# Side-chain changes in a minibinder against a 3-keto-disaccharide hydrolase domain-containing protein

The starting design is a 93-residue minibinder that lays its strands against a 3-keto-disaccharide hydrolase domain-containing protein from Flavobacteriaceae.

Target sequence: MFSQNCMNKKLNDRDGKGRLVFSDDFNREETDDTREELGKDWVTNSLKRAKGIKQADLKDNQLHLFKIKEANHAVSARHNAPFKNGFVEVKFMITDKKGINFNFNDPSIKDLAWAGHVCQVKITPNDQKEGVFKMSTHIKRKAGASKEEVNKLIKGTINKVKNETLFNTWYAIKIQFTEHILTLYIHGKEIGLHTSSGFANIKQNIAFVVDSYAIIDDLVVYS

Starting design: GSVDFEADEEGEISGIIIISDKLSINVSIFYEDGLLYVLQQVNDKDDDDDLDVIVEIDMKPSEDGGVILDFVVYVLKDDEVTEYNLTAHVDLN

A model of the two together, with the target as the first chain:
Amino acid sequence: MFSQNCMNKKLNDRDGKGRLVFSDDFNREETDDTREELGKDWVTNSLKRAKGIKQADLKDNQLHLFKIKEANHAVSARHNAPFKNGFVEVKFMITDKKGINFNFNDPSIKDLAWAGHVCQVKITPNDQKEGVFKMSTHIKRKAGASKEEVNKLIKGTINKVKNETLFNTWYAIKIQFTEHILTLYIHGKEIGLHTSSGFANIKQNIAFVVDSYAIIDDLVVYS
Amino acid sequence: GSVDFEADEEGEISGIIIISDKLSINVSIFYEDGLLYVLQQVNDKDDDDDLDVIVEIDMKPSEDGGVILDFVVYVLKDDEVTEYNLTAHVDLN
């Protein structure tokens, strides 16, 4: 029963939420504070985009992401977490209006217009304690489509909802995918959704993308 | 608008799409393990919550041995969609 209890612990997490795909609580320490030593197969863009200068740090059992001025893109930290239907839960804290972006990618997509970008959730707080949560995806337009058809398609790839988002405050977000629907939750409360065929694609990896400073903790991905 | 793009010795193509003094997009295109990656970074100096940018890229060989990049940039603001069509010719040496 004790070995079954260990197996039941894994199964209970699945039974209530599906199959665990990946998790990271960031409860570990780096051995060399001068380098990005994230472990667990995390990958950043710092080598190519920031001249190898450190932009990610495991500090206080949390993932800290900070873009340096030398970087030509926001800092990203990504990990494989393949799923179609399922959800991501993660805690985040942002410190300014640059916010944070959660990217879901599939690098096997060869259409350059898509180039692996399945969808994203971008959070942009403002000075009025309100954050804009942008849900966006990509849909391949059909050849010969009129300007009006293209404009309607393009407008349909984005939806925005607002929710209270304070600086220097922890939030728990859940990003759930069910067929063509992306649903957002903050602290367990649904704040909005978006429906588009682009959300049904497989998500092969998740990336946290930060144009200034953000902190991440307690990531789980279920399918 | 204007574009300024180049390739490095490893074959990565990168550069910037300039829409206005306040709006630009950094783009990097590269292969890793046989998979194509595109990074896009929208730079909006006004941080306008009502502005959205979507970039579509088509890449094809040039007869001169380089690469032609055709960009279609959609700028969405106030229920209006403005389309920009820009082309870069990138020498691969």
């Amino acid at each position: 029963m004790f070995s079954q209890n260990c197996m039941n612990k894994k199964l209970n997490d699945r039974d209530g939420k599906g199959r665990l795909v990946f998790s990271d609580d960031f409860n570990r320490e780096e051995t060399d504070d001068t380098r990005e030593e994230l472990g667990k197969d995390w990958v950043t863009n710092s080598l190519k985009r920031a001249k190898g200068i450190k932009q990610a740090d495991l500090k206080d059992n949390q993932l800290h992401l900070f873009k340096i001025k030398e970087a030509n893109h926001a800092v990203s930290a990504r990990h494989n977490a393949p799923f179609k239907n399922g959800f991501v839960e993660v805690k985040f804290m942002i410190t300014d209006k640059k916010g944070i972006n959660f990217n879901f990618n599939d690098p096997s997509i060869k259409d350059l217009a898509w180039a692996g970008h399945v969808c994203q959730v971008k959070i942009t707080p403002n000075d009025q304690k309100e954050g804009v949560f942008k849900m966006s995806t990509h849909i391949k337009r059909k050849a010969g489509a009129s300007k009006e058809e293209v404009n309607k398609l393009i407008k349909g790839t984005i939806n925005k909802v607002k929710n209270e988002t304070l600086f220097n405050t922890w939030y728990a977000i859940k990003i759930q995918f069910t067929e063509h629907i992306l649903t957002l939750y903050i602290h367990g409360k649904e704040i909005g959704l978006h429906t588009s065929s682009g959300f049904a694609n497989i998500k092969q990896n998740i990336a946290f993308v930060v144009d200034s400073y953000a902190i991440i903790d307690d990531l789980v991905v279920y399918s | 608008g204007s574009v300024d793009f180049e390739a490095d010795e490893e074959g990565e193509i990168s550069g910037i799409i300039i829409i206005s003094d306040k709006l630009s997009i950094n783009v990097s295109i590269f292969y890793e393990d046989g998979l194509l990656y595109v990074l896009q970074q929208v730079n909006d100096k006004d941080d306008d919550d009502d502005l959205d940018v979507i970039v579509e890229i088509d890449m094809k060989p040039s007869e001169d041995g380089g690469v032609i990049l055709d960009f279609v940039v959609y700028v969405l603001k106030d229920d209006e969609v403005t389309e920009y069509n820009l082309t870069a010719h990138v020498d691969l040496n």

The binder's fourth and fifth strands supply much of the interface. Its nonpolar side chains rest on target Pro107, Leu112 and Ile154, while its acidic ones pair with basic target residues such as Arg49, Arg78, Arg141 and Lys160. All structures and shifts in binding described here are computed, not measured.

1. The first trial puts leucine in place of Glu12, lysine in place of Gln41 and alanine in place of Val81. The old residues respectively pair with target Arg49, contact target His73 and Ala74, and rest on target Asn151 and Lys155. Modeling suggests that the binder loses much of its affinity. No reliable pose emerges, so the lost salt bridge and the added positive charge near a basic surface are only possible causes.

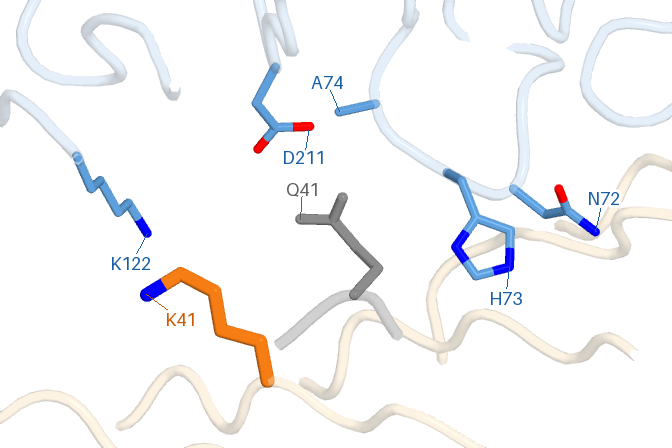
Lysine (orange) in place of Gln41 (gray), overlaid on the earlier pose, with target His73, Ala74 and Asp211 (blue). In every panel, a dashed line is a polar contact in that particular model; a bond that most other predictions lack is treated as absent in the text.

2. This trial has glutamate in place of Phe30, asparagine in place of Glu56 and glutamine in place of Val81. Phe30 grazes target Lys48 and Arg49, Glu56 pairs with target Arg141, and Val81 meets target Asn151 and Lys155. Against the current lead, still the starting design, the variant is predicted to be a far poorer binder. Its placement is uncertain, and no single change can be blamed.

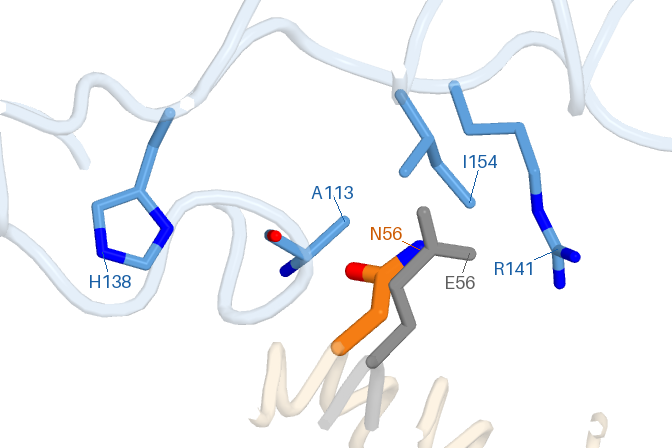
Asparagine in place of Glu56, with target Ala113 and Arg141.

3. Tyrosine goes in place of Asp50, a loop residue that only brushes target Lys160. The predicted result is much weaker binding. The variant has no dependable pose, and so slight an original contact does not explain the loss.

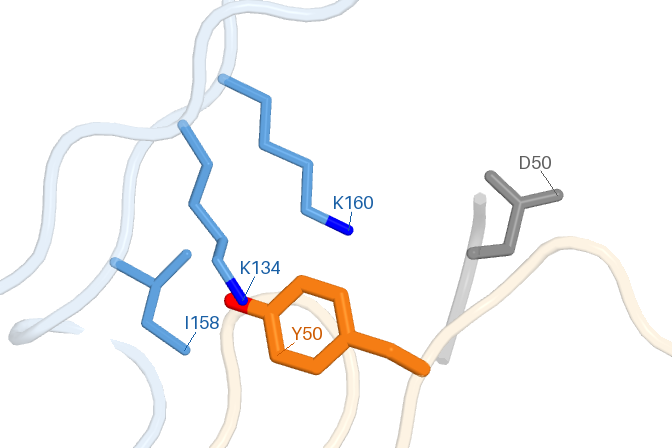
Tyrosine in place of Asp50, overlaid on the earlier pose, with target Lys134, Ile158 and Lys160.

4. Valine goes in place of Met59, which lies against target Leu112 from the fifth strand. With this change, the modeled complex weakens greatly. A short, branched side chain may fail to reach the leucine, although there is no trustworthy pose to confirm this.

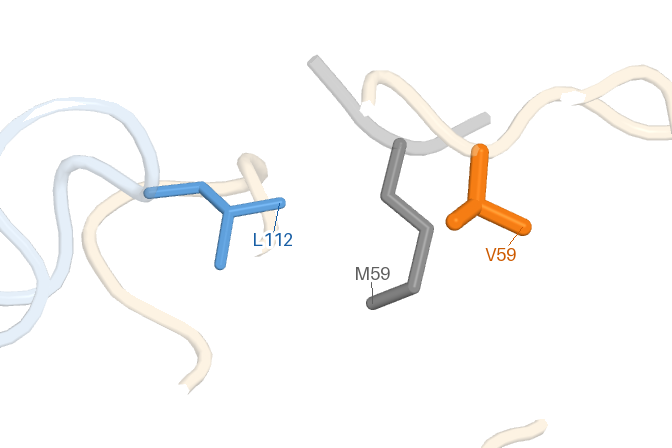
Valine in place of Met59, overlaid on the earlier pose, with target Leu112.

5. Glutamate goes in place of Asp49, a loop residue that touches target Val132 and hydrogen-bonds through its backbone to target Lys160. If it is introduced, binding is expected to weaken sharply. The variant cannot be placed with confidence, and the cost of this small, charge-preserving extension is unexplained.

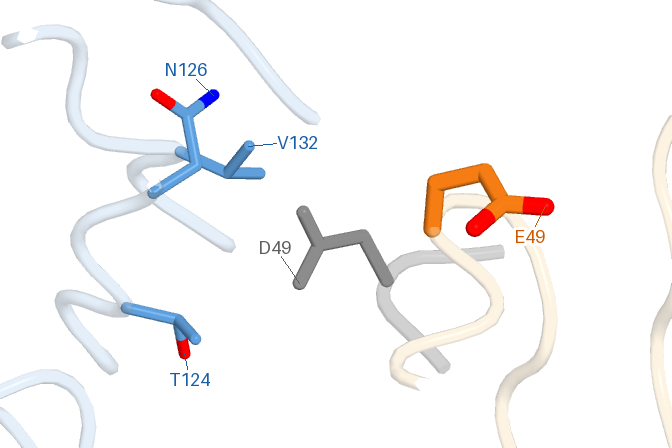
Glutamate in place of Asp49, with target Thr124, Asn126 and Val132.

6. Glutamate goes in place of Leu39, on the fourth strand against target Arg49 and His73. Modeling suggests that the binder gains affinity, and this variant becomes the current lead. Glu39 still lies along target Arg49, but now forms a salt bridge with it and a hydrogen bond to target Asn45. A carboxylate probably suits this polar, basic patch better than a hydrocarbon does.

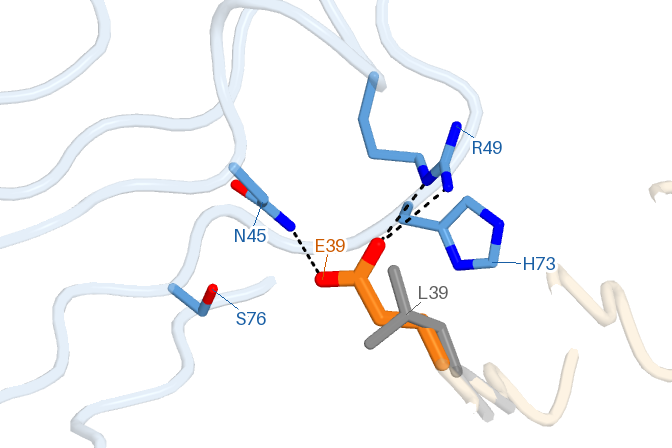
Glutamate in place of Leu39, with target Asn45, Arg49 and His73.

7. Next come valine in place of Leu35, arginine in place of Gln40 and arginine in place of Tyr74. Leu35 rests on target Pro107, Gln40 skims target His73, and Tyr74 hydrogen-bonds to target Arg141 while covering target Val150 and Ile154. Against the current lead, the changes are predicted to leave a poorer binder. Val35 keeps the proline contact and Arg40 bonds to the backbone of target Ala113, but Arg74 sits close to target Arg141. Repulsion there may contribute.

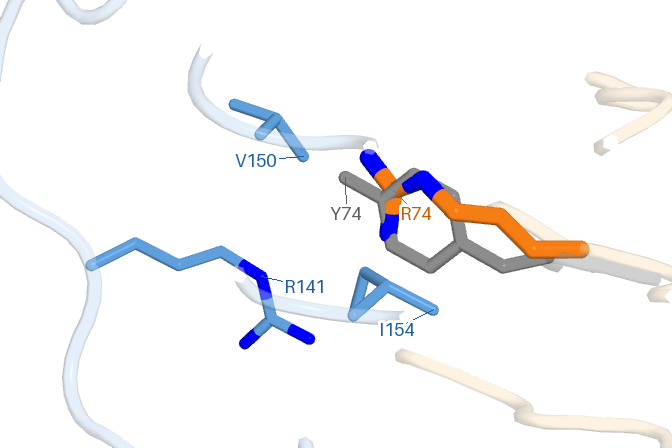
Arginine in place of Tyr74, with target Arg141, Val150 and Ile154.

8. This trial puts isoleucine in place of Glu39, tyrosine in place of Glu56 and serine in place of Val81. The glutamates pair with target Arg49 and Arg141 respectively, and the valine sits on the target helix around Ile154. The computed effect is weaker binding. Ile39 touches target His73, Tyr56 lies against target His138 and Arg141, and Ser81 hardly reaches the helix. The new packing apparently does not repay the lost salt bridges and helix contact.

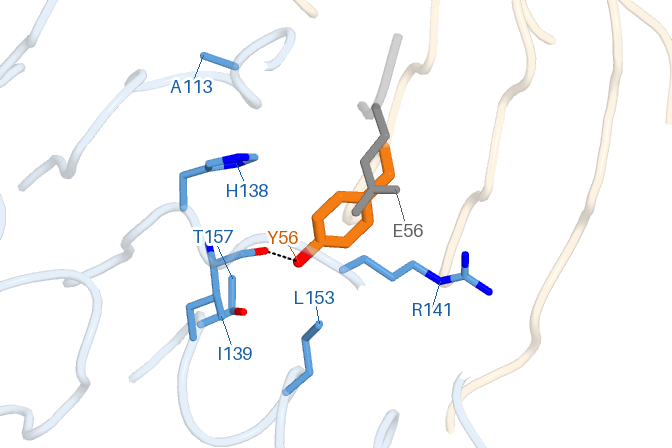
Tyrosine in place of Glu56, with target His138, Arg141 and Leu153.

9. The changes are phenylalanine in place of Asn26, alanine in place of Ser28 and arginine in place of Leu36. Asn26 grazes target Asn72 and His73, Ser28 hydrogen-bonds to target Arg49, and Leu36 rests on target Leu112. Owing to this combination, the modeled complex strengthens, and all three changes pass into the current lead. Phe26 nestles against target Arg49, Asn72 and His73, while Ala28 makes little contact. Arg36 keeps the leucine contact and bonds to the backbone of target Lys110, plausibly making use of both its long stem and its polar tip.

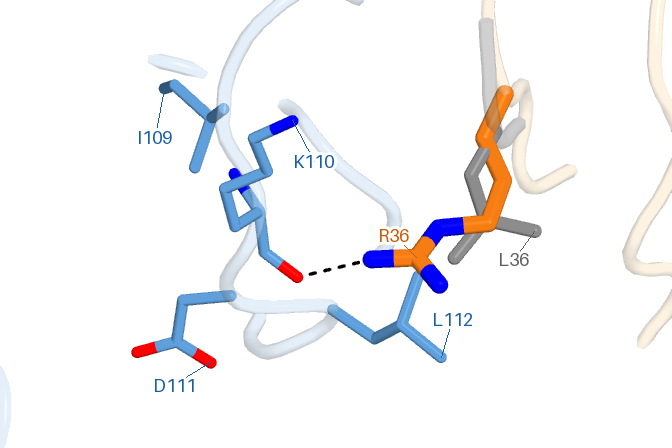
Arginine in place of Leu36, with target Lys110 and Leu112.

10. Asparagine returns in place of Phe26, which contacts target Arg49, Asn72 and His73 from the third strand. If this reversal is made, binding is expected to stay about the same, and the current lead keeps Phe26. Asn26 still meets target Asn72 and His73. The preceding gain therefore probably comes from binder Ala28, Arg36 or both.

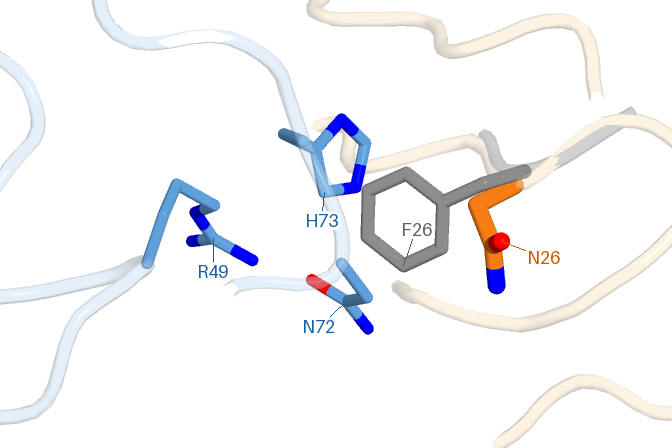
Asparagine in place of Phe26, with target Arg49, Asn72 and His73.

11. Tryptophan goes in place of Phe30, a third-strand residue now resting on target Lys48. Modeling suggests that the binder roughly retains its affinity, and the change is not kept. Trp30 lies on the same lysine, so the larger ring seems to add little.

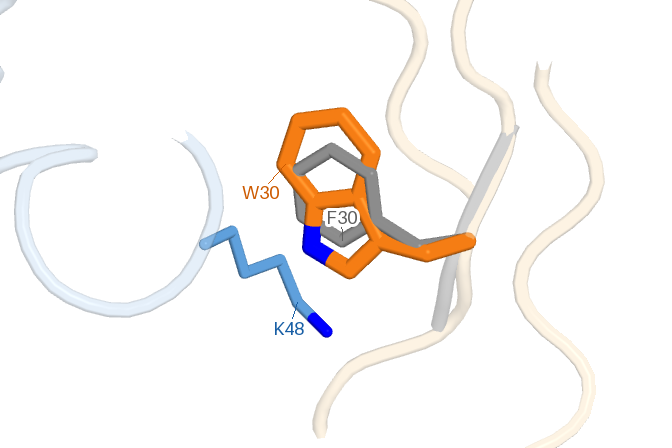
Tryptophan in place of Phe30, with target Lys48.

12. This trial has tryptophan in place of Ala28, phenylalanine in place of Leu35 and aspartate in place of Val81. The old residues respectively brush target Arg49, cover target Pro107 and contact target Asn151, Ile154 and Lys155. Against the current lead, a far poorer binder is predicted. Both rings make contact, but Asp81 largely leaves the helix, and binder Glu12 loses its salt bridge to target Arg49. Crowding at that arginine and lost nonpolar packing could both matter.

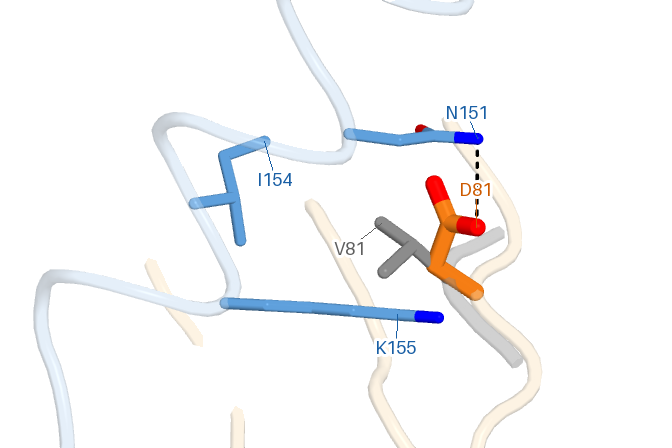
Aspartate in place of Val81, with target Asn151, Ile154 and Lys155.

13. Arginine goes in place of Gln40, whose backbone hydrogen-bonds to target His73. The predicted result is essentially unaltered binding, so Gln40 stays. The bond persists, as it needs no particular side chain. This suggests that the loss in trial 7 owes more to binder Val35 or Arg74.

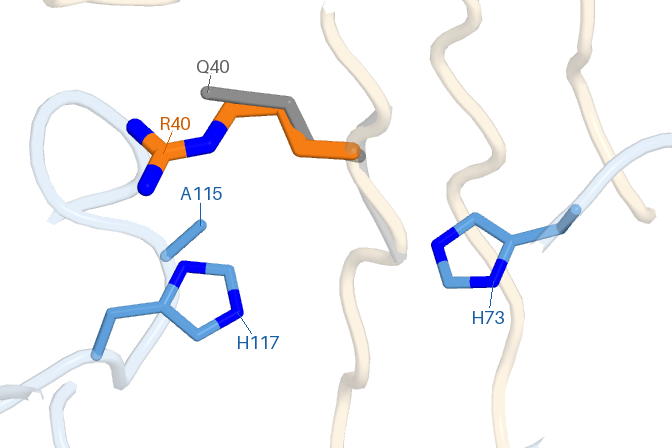
Arginine in place of Gln40, with target His73, Ala115 and His117.

14. Tyrosine goes in place of Val38, which meets target Ala115 from the fourth strand. With this change, the modeled complex holds about as before, and the current lead stands. Tyr38 touches the same alanine, its extra bulk apparently finding no new partner.

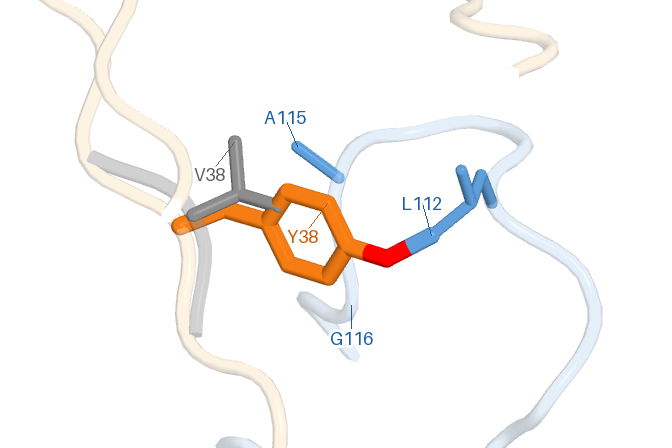
Tyrosine in place of Val38, with target Leu112, Ala115 and Gly116.

15. Glutamine goes in place of Asp49, now only skimming target Asn126 and Lys160. If it is introduced, binding is expected to remain much the same, and Asp49 is retained. Gln49 bonds to the backbone of target Thr124 and touches target Val132 without evident benefit. Length alone thus seems unlikely to explain trial 5, although the parent designs differ.

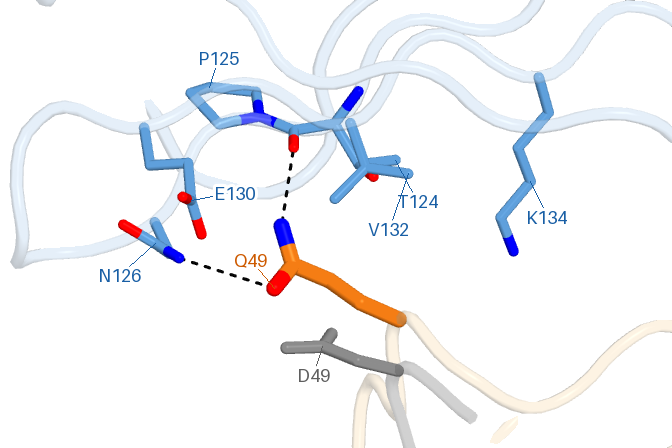
Glutamine in place of Asp49, with target Thr124, Asn126 and Val132.

16. Isoleucine goes in place of Val38, the neighbor of target Ala115. Modeling suggests that affinity is about unchanged, and the valine stays. Ile38 only grazes target Trp114, which again implies that this position is tolerant.

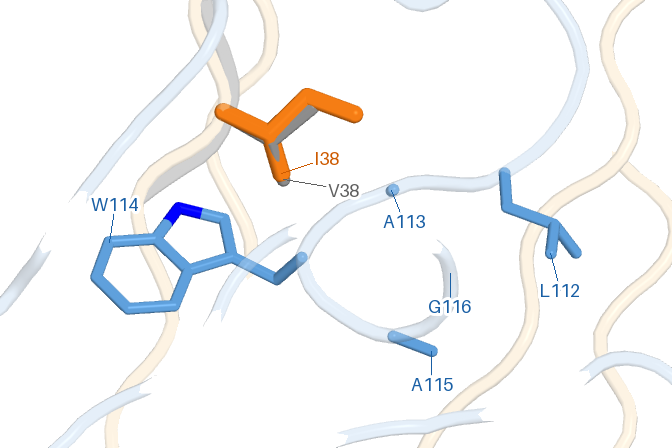
Isoleucine in place of Val38, with target Trp114 and Ala115.

17. The changes are threonine in place of Ala28, valine in place of Ile57 and phenylalanine in place of Tyr74. Ala28 brushes target Arg49, Ile57 rests on target Leu112, and Tyr74 engages target Arg141, Val150 and Ile154. Against the current lead, the variant is predicted to bind far more poorly. Thr28 presses on target Arg49, Val57 has no lasting target contact, and Phe74 keeps its packing but loses the hydrogen bond to target Arg141. Binder Glu39 also parts from target Asn45. Any of these shifts may contribute.

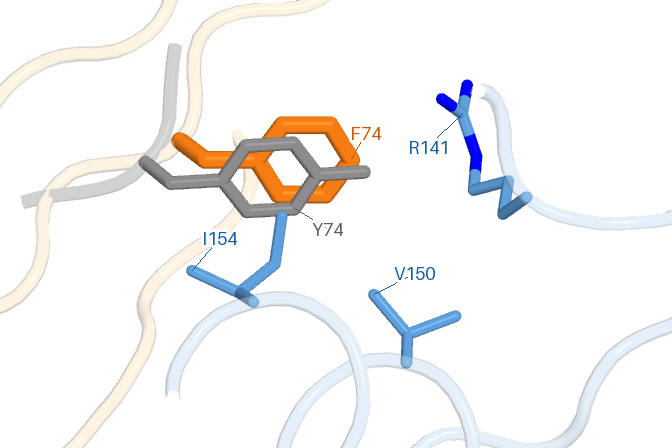
Phenylalanine in place of Tyr74, with target Arg141, Val150 and Ile154.

The best design overall comes from trial 9. It carries Phe26, Ala28, Arg36 and Glu39, and is predicted to bind far better than the starting design, with a confidently modeled interface.

Final design: GSVDFEADEEGEISGIIIISDKLSIFVAIFYEDGLRYVEQQVNDKDDDDDLDVIVEIDMKPSEDGGVILDFVVYVLKDDEVTEYNLTAHVDLN

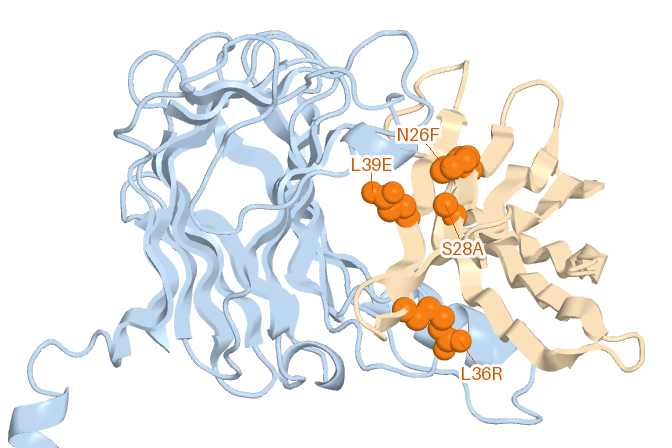
The whole final complex, with the target pale blue, the binder pale orange and side chains that differ from the start as orange spheres.

The predictions favor a binder that meets this target's basic residues with acidic side chains. The clearest case is glutamate at binder position 39, facing target Arg49 and Asn45. Binder Glu10, Glu12, Glu32, Asp52 and Glu83 form further salt bridges. Alanine at binder position 28 and arginine at 36 are favored together, though their separate effects are unknown.

The favored design also keeps nonpolar packing, with binder Leu35 on target Pro107, binder Ile57 on target Leu112, and binder Tyr74 and Val81 on the target helix around Ile154. Shortening these side chains, placing charge against that helix or removing the tyrosine hydroxyl appears risky, though the evidence comes only from combined changes. Binder positions 26, 30, 38 and 40 tolerate the single changes tried. In the starting design, the predictions strongly disfavor glutamate at 49, tyrosine at 50 and valine at 59, each on its own.